# Side-chain edits in a minibinder against a CheX-like protein

The target was the chemotaxis phosphatase CheX-like domain-containing protein.

Target sequence: MKISAKYVNPFIEAGINVIKQIAGISVRRGHLSYKSKPEPSYGVCIIVGVYGFLTGQVVYSMKTEVAQRLVDKMLVGKSPQEKEILFIDTLGELANMITGNATAILNQRRDLSLNITTPAIATGDHLSISLVTKPTIILGLITQYGPIEVSVALEETEVLNEIETPTLKEI

Starting minibinder: MLIITFNDGSKVYIDKTEFVKEKSDDEKLKPGEYFVLKENKIGDEDILTIEQYVVDESDEYKSRPPYKVIIDLSTVKSIVEVN

This is the structural model for those sequences.
Amino acid sequence: MKISAKYVNPFIEAGINVIKQIAGISVRRGHLSYKSKPEPSYGVCIIVGVYGFLTGQVVYSMKTEVAQRLVDKMLVGKSPQEKEILFIDTLGELANMITGNATAILNQRRDLSLNITTPAIATGDHLSISLVTKPTIILGLITQYGPIEVSVALEETEVLNEIETPTLKEI
Amino acid sequence: MLIITFNDGSKVYIDKTEFVKEKSDDEKLKPGEYFVLKENKIGDEDILTIEQYVVDESDEYKSRPPYKVIIDLSTVKSIVEVN
Repeated sequence: MKISAKYVNPFIEAGINVIKQIAGISVRRGHLSYKSKPEPSYGVCIIVGVYGFLTGQVVYSMKTEVAQRLVDKMLVGKSPQEKEILFIDTLGELANMITGNATAILNQRRDLSLNITTPAIATGDHLSISLVTKPTIILGLITQYGPIEVSVALEETEVLNEIETPTLKEI
Repeated sequence: MLIITFNDGSKVYIDKTEFVKEKSDDEKLKPGEYFVLKENKIGDEDILTIEQYVVDESDEYKSRPPYKVIIDLSTVKSIVEVN
């Protein structure tokens, strides 16, 4: 089991800074906890992959009403119809900015080479997906609208002697 | 964009347009992000595994995929690609 708490603080810093910058919302740090299986707690779930020196994922989960309030703040001046159309993309942008800034902090401060992937977004009352089990550090970003649960499951990448490129088949 | 709709109305949105099944052979992948879809059977359950891989320009060497998602196909209503 390889979890390193030293990789978590940049996500706290980035979460507070990004949410303040793009939504004008103050954020405080919630409690840290640990899970052996990262199960999203709420009906909105945003998954961003991290690769390079570290491999794994960061998951952002929040109640739908929290997500709606954040999107409203990010899209000031848009009509309600425009906000509905842009909802998923705006959530992806939020997660990209937090994860991108956090990995940029790690790259700069610890001389790492990290990149992020395009996010996947899941919504619903009961999310019918399972993530591969990894040791996970859970942190809260507490907004006036409710918590954003951030699940960080990152480990140092194992360097392989053989190429593990997937063999792709026609869809 | 790939949209997976579940029987209970929940959804998964994946913004990449490059979705591939496992290829058995010879073609080298172009640089980019890929979602590799694998169908598996575990007992009586049909499982769809979606694995994200990254291929870069200079290096065929890969770490393990950043993440994978496991979906019980019995819970899926539809899978639709939207351009």

All structures and binding effects described here were predicted by computation, not measured in a laboratory.

## D15P and K23V

The prediction was that D15P with K23V left binding essentially unchanged. The starting design therefore remained the template, the best design so far, on which each variant was built and against which it was judged. In the binder's loops, Asp15 had lain near the like charge of target Asp89, whereas proline packed against target Thr118, Pro119 and Ala120. Val23 kept the lysine's contacts with target Thr167 and Leu168, lost Lys169 and added a backbone hydrogen bond to Leu168. The two effects could not be separated.

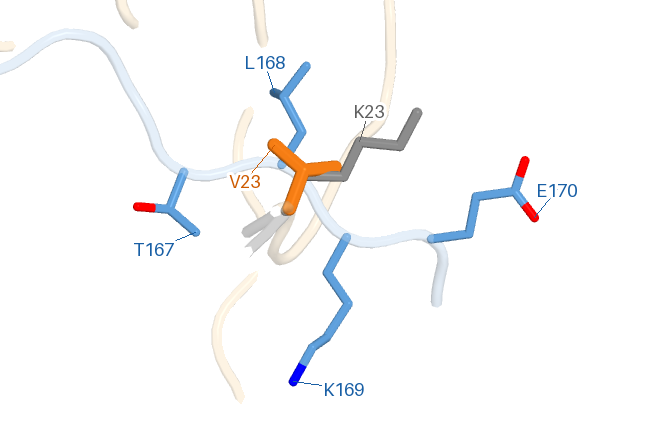
K23V beside target Thr167, Leu168 and Lys169, with the old side chain gray, the new one orange and target residues blue. Here and below, any dashes link polar atoms that lie close in one sampled model; only those that persist from model to model count as bonds in the text.

## E33M

Once E33M was introduced, the binder was predicted to hold the target more loosely. Glu33, on the binder's third strand, had rested against target Thr117 and hydrogen-bonded to the backbone and side chain of Thr118. Methionine lacks the carboxylate for such bonds, but the variant could not be placed reliably, so its contacts remained unknown.

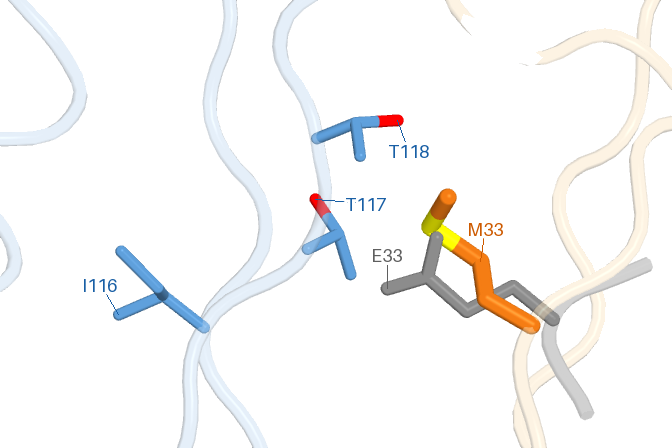
E33M with target Ile116, Thr117 and Thr118.

## P66R

Applied to the template, P66R was computed to be roughly neutral for binding. On the binder's fifth strand, arginine exchanged proline's contact with target Gly49 for contacts with Tyr51 and Thr117. Among other shifts, binder Glu22 gained a backbone hydrogen bond to target Leu168, while binder Gln52 lost its bond to target Thr117. Gains and losses may have balanced.

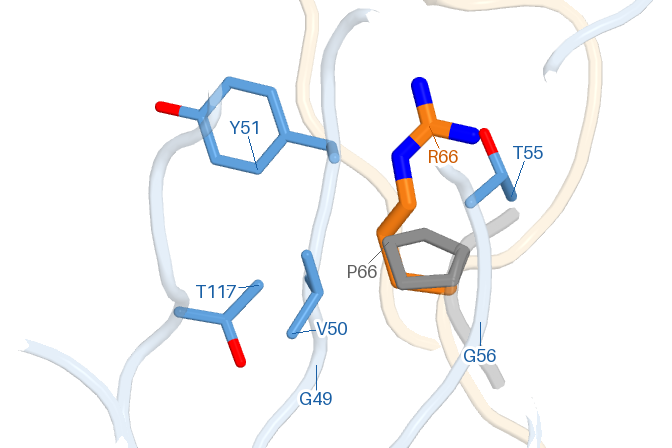
P66R among target Gly49, Tyr51, Gly56 and Thr117.

## D8L

With D8L, the design ranked far below the template in predicted binding. Asp8, in a binder loop, had only grazed target His126 and Ser128, and no dependable bound arrangement emerged for the leucine variant. Such faint contacts did not explain so large a loss.

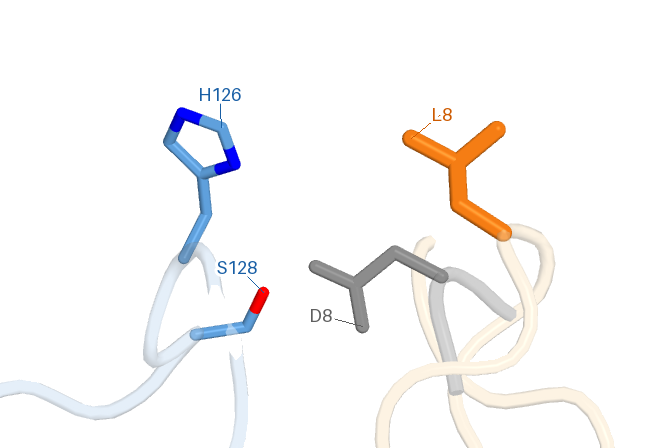
D8L near target His126 and Ser128, with the variant overlaid on the template's pose.

## V12F

The modelling indicated that V12F greatly strengthened binding, and this variant became the template. Valine, on the binder's second strand, had reached only target Ala122. Phenylalanine kept that contact and extended to Ile47, Ala120, Ile121 and Ile129. The broad ring probably covered a nonpolar patch of the target's strands that valine was too small to bury.

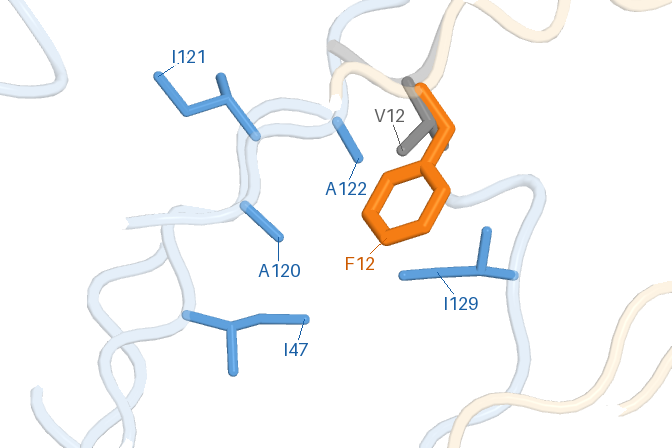
V12F against target Ile47, Ala120, Ile121, Ala122 and Ile129.

## D15P

Once D15P was added on its own, the binder was expected to bind more tightly, and the edit was carried forward. The loop aspartate had touched target Thr118 while sitting close to Asp89. Proline lay against target Thr118, Pro119 and Ala120, and the binder shifted in its site. Relief of charge repulsion and added packing were plausible causes. The earlier neutral pairing had both included K23V and lacked Phe12, so either difference might have hidden the benefit.

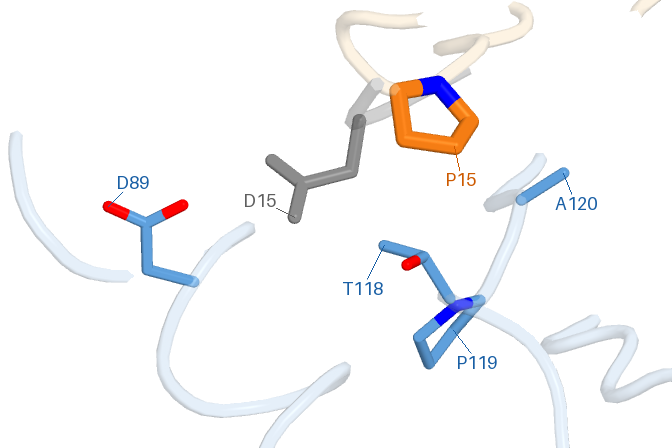
D15P with target Asp89, Thr118, Pro119 and Ala120.

## F12I

Made in the new template, F12I disfavored predicted binding. Isoleucine retained only target Ala122 from the patch that the ring had covered. The binder also moved, and its Lys68 lost a backbone hydrogen bond, and its Ile70 a packing contact, with target Val132. Hydrophobicity alone seemed insufficient without the ring's reach.

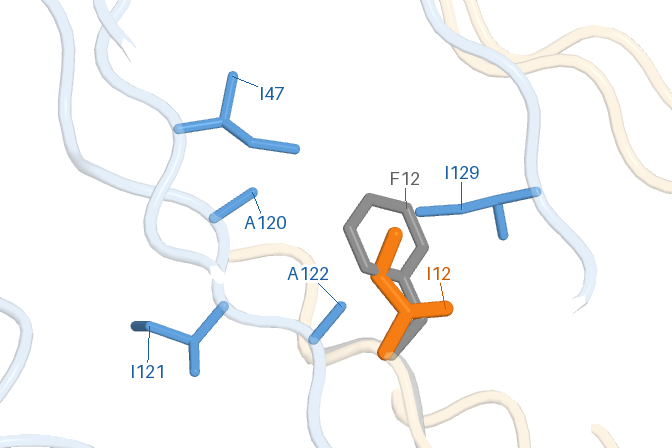
F12I facing target Ile47, Ala120, Ile121, Ala122 and Ile129.

## Y13F

With Y13F, the design stood alongside the template in computed binding, and tyrosine was retained. Either ring, on the binder's second strand, packed against target Ile88 and Ile121, and the backbone hydrogen bond to Ile121 persisted. The tyrosine hydroxyl apparently contributed little.

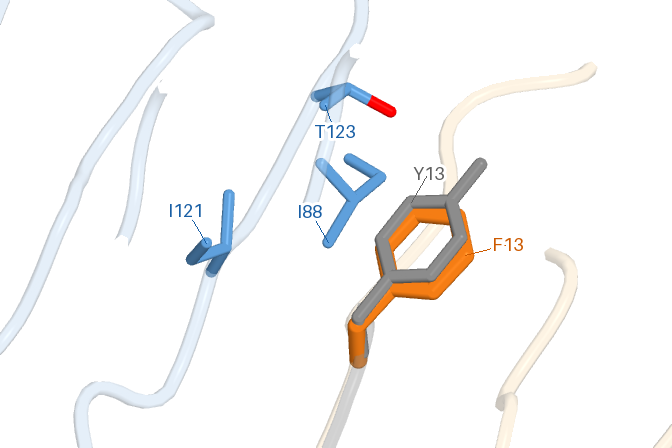
Y13F beside target Ile88, Ile121 and Thr123.

## F12L and I70D

The prediction was that F12L with I70D weakened binding severely. Binder Leu12, like valine and isoleucine before it, reached only target Ala122. On the fifth strand, Ile70 had made a backbone hydrogen bond to target Ser130 and leaned on Val132, whereas aspartate held no lasting contact. Losing the ring and placing a charge beside a nonpolar partner could each have hurt, in unknown shares.

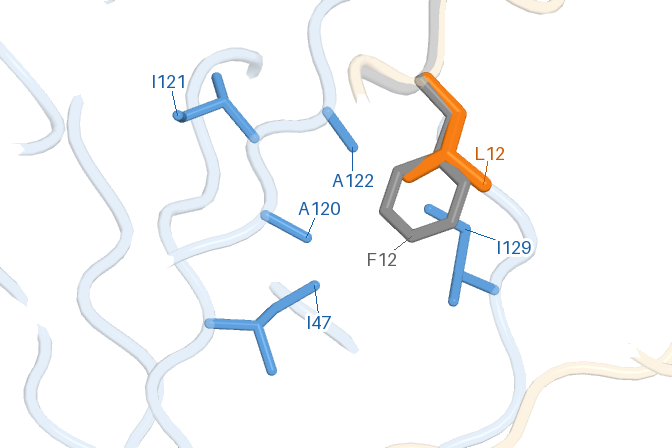
F12L with target Ile47, Ala120, Ile121, Ala122 and Ile129.

## S10T and K62H

Once S10T and K62H were in place, the modelled binder bound more loosely. Ser10, on its second strand, had hydrogen-bonded to target Ser128. Threonine instead bonded to the backbone of target His126 and touched Leu127, as the binder changed position. In a binder loop, Lys62 had lacked a stable partner, and histidine merely brushed target Ile163, Glu164 and Thr165. Threonine's extra methyl group may have disturbed the fit, though neither edit was tested alone.

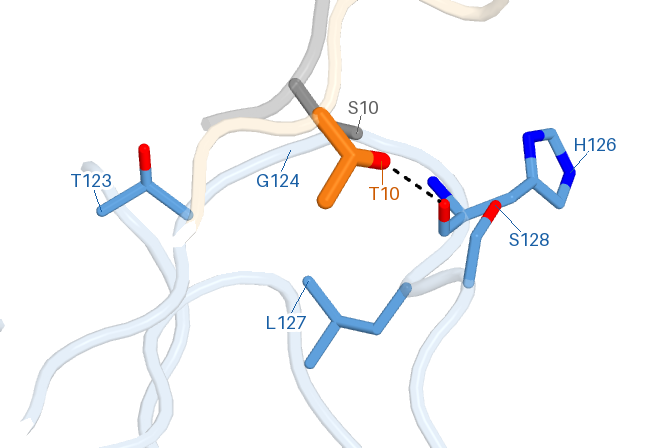
S10T near target His126, Leu127 and Ser128.

## E33L

Applied to the template, E33L was predicted to disfavor binding. Leucine preserved the glutamate's packing against target Thr117 but gave up its hydrogen bonds to Thr118. The likely cost was the loss of polar contacts with no new packing partner in return.

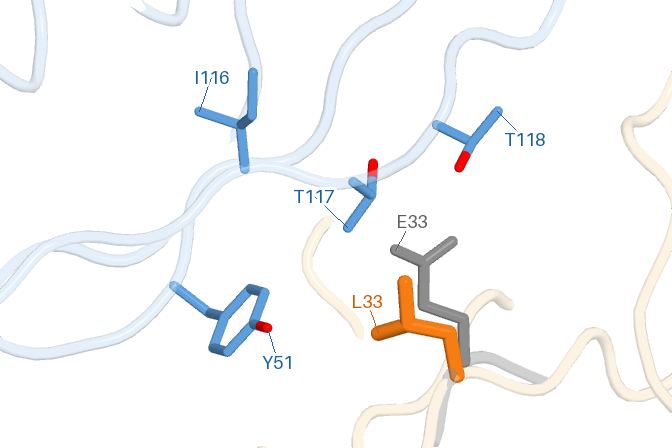
E33L among target Tyr51, Ile116, Thr117 and Thr118.

## F6T and P15N

With F6T and P15N, the design fell far below the template in expected binding. Phe6, on the binder's first strand, had covered target Ser128 and Ile129, while threonine scarcely reached Ser128. Asn15 replaced proline's packing on target Thr118, Pro119 and Ala120 with glancing approaches to Asp89, Thr118 and Pro119. The binder shifted, and a new salt bridge from its Arg64 to target Glu155 apparently could not repay the lost nonpolar contacts.

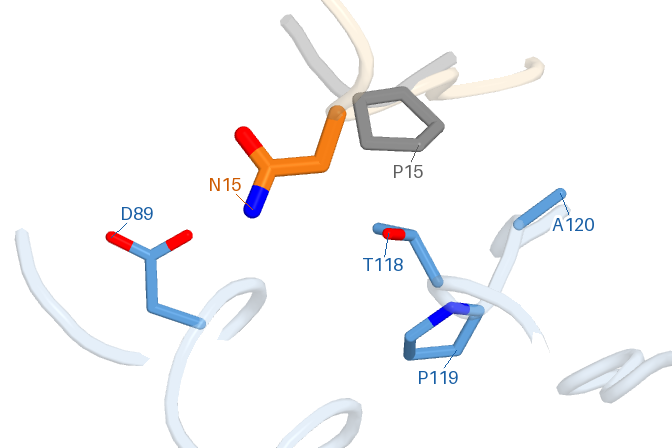
P15N beside target Asp89, Thr118, Pro119 and Ala120.

## S58E

The calculation suggested that S58E left binding much as it was. Neither serine nor glutamate at this binder loop position engaged the target consistently, which probably explained why the added length and charge mattered little.

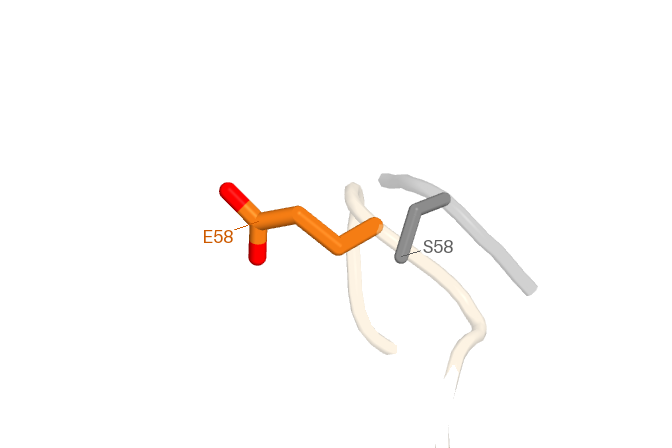
S58E, with no target residue near enough to be drawn.

## K62H and K68I

Once K62H and K68I were made, the binder was predicted to bind about as before, and the template stood. His62 only skimmed target Gly52, where lysine had made no firm contact. On the fifth strand, Ile68 reproduced the lysine's backbone hydrogen bond and packing with target Val132, suggesting that this contact did not need a positive charge.

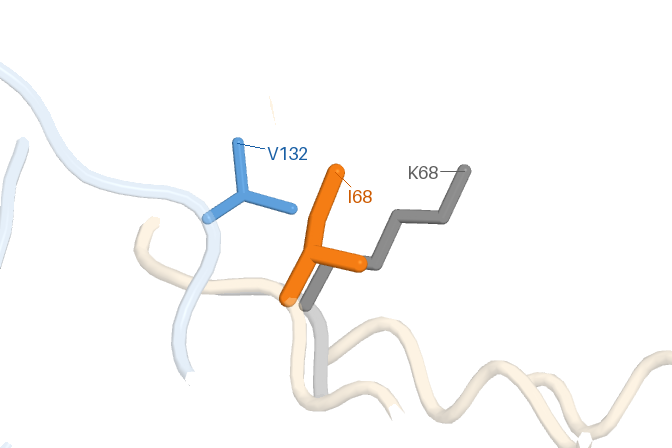
K68I against target Val132.

## E33I and P66I

Applied together, E33I and P66I favored computed binding, and the variant became the template. Binder Ile33 lost the glutamate's hydrogen bonds to target Thr118 but kept Thr117 and gained Tyr51. Binder Ile66 retained proline's contact with target Gly49 and added Tyr51 and Gly56.

The isoleucines thus met the same tyrosine from different strands, and burying its ring may have outweighed the lost bonds. Leucine at position 33 had not packed on that ring, and arginine at position 66 had reached it while losing Gly49. Neither isoleucine was tried alone, so the credit belonged to the pair.

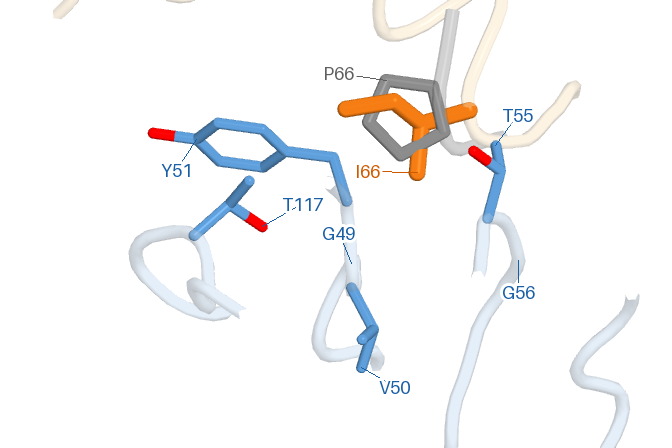
P66I among target Gly49, Tyr51, Gly56 and Thr117.

## Y61D

With Y61D, the design ranked about level with the template in predicted binding and did not replace it. Tyr61, in a binder loop, had rested on target Gly52 and Thr157, while aspartate found no steady partner. Either that packing was worth little, or a new hydrogen bond from binder Asp25 to target Thr167 compensated.

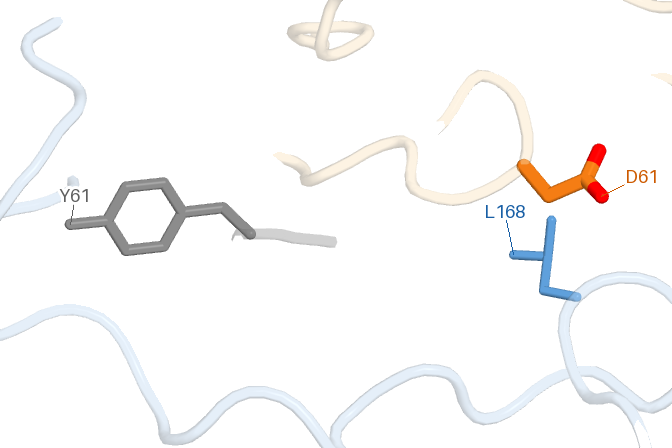
Y61D with target Leu168, the earlier binder overlaid on the variant's pose.

## Q52G and Y61L

The prediction was that Q52G with Y61L sharply weakened binding. Gln52, on the binder's fourth strand, had packed against and hydrogen-bonded to target Thr117, and glycine did neither. Leu61 lost the tyrosine's contacts, and binder Ile66 parted from target Tyr51. Since Y61D had been tolerated, suspicion fell mainly on glycine, which removes the side chain and tends to destabilize strands, although Q52G was not isolated.

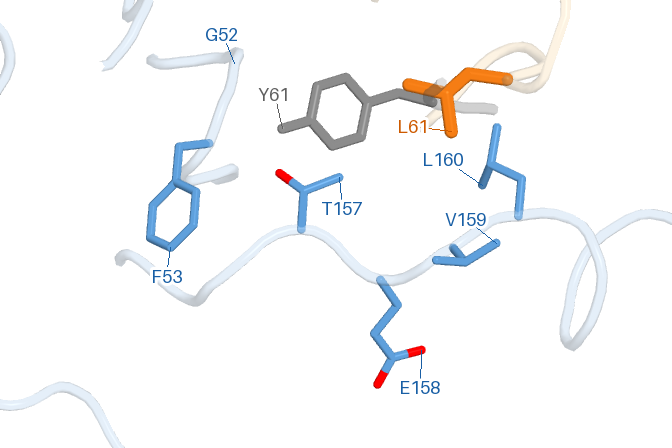
Y61L near target Gly52, Phe53, Thr157 and Val159.

## I70M

Once I70M was introduced, the binder was expected to hold the target about as before, and isoleucine stayed. Methionine maintained both the backbone hydrogen bond to target Ser130 and the packing against Val132. This fifth-strand position seemed to accept nonpolar side chains of different shapes.

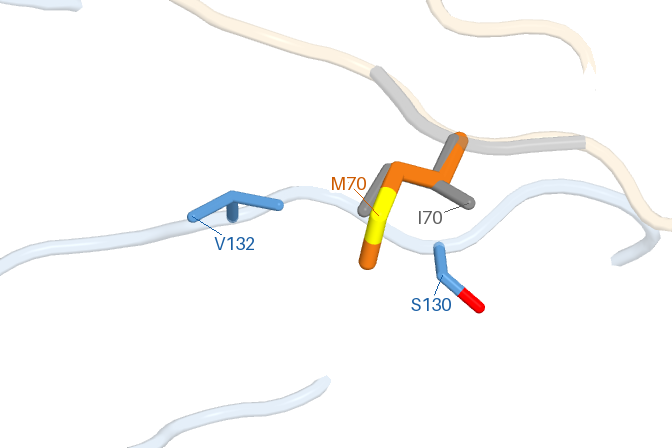
I70M beside target Ser130 and Val132.

## The final design and what the target favored

The best design of the series carried V12F, D15P, E33I and P66I. It ranked far above the start in predicted binding, and its interface was modelled with confidence.

Final sequence: MLIITFNDGSKFYIPKTEFVKEKSDDEKLKPGIYFVLKENKIGDEDILTIEQYVVDESDEYKSRPIYKVIIDLSTVKSIVEVN

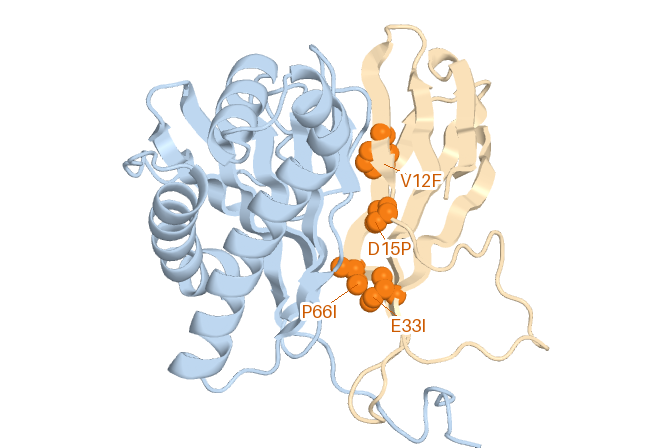
The final complex, with the target pale blue, the binder pale orange and side chains that differ from the start as orange spheres.

The predictions favored a binder that joined backbone hydrogen bonding to nonpolar packing. On the second strand, binder Lys11 and Tyr13 bonded to the backbone of target Thr123 and Ile121. On the fifth, binder Lys68 and Ile70 did the same with target Val132 and Ser130. Replacements at binder positions 13, 68 and 70 were tolerated when both the bond and the packing survived.

The clearest preference was for phenylalanine at binder position 12, spanning the target's patch from Ile47 to Ala122 and Ile129. The predictions also favored proline at position 15, against target Thr118 through Ala120, and paired isoleucines at positions 33 and 66, against target Tyr51. They supported keeping binder Asp8, for reasons the contacts did not reveal, and, on the less direct evidence of paired edits, Phe6, Ser10 and Gln52. Loop positions 58, 61 and 62 appeared more permissive.

The predictions argued against smaller aliphatic residues at binder position 12, a negative charge at position 15 near target Asp89, and giving up the hydrogen bonds of binder Glu33 without gaining packing. Aspartate at position 70 and glycine at position 52, each seen only alongside another edit, also looked best avoided.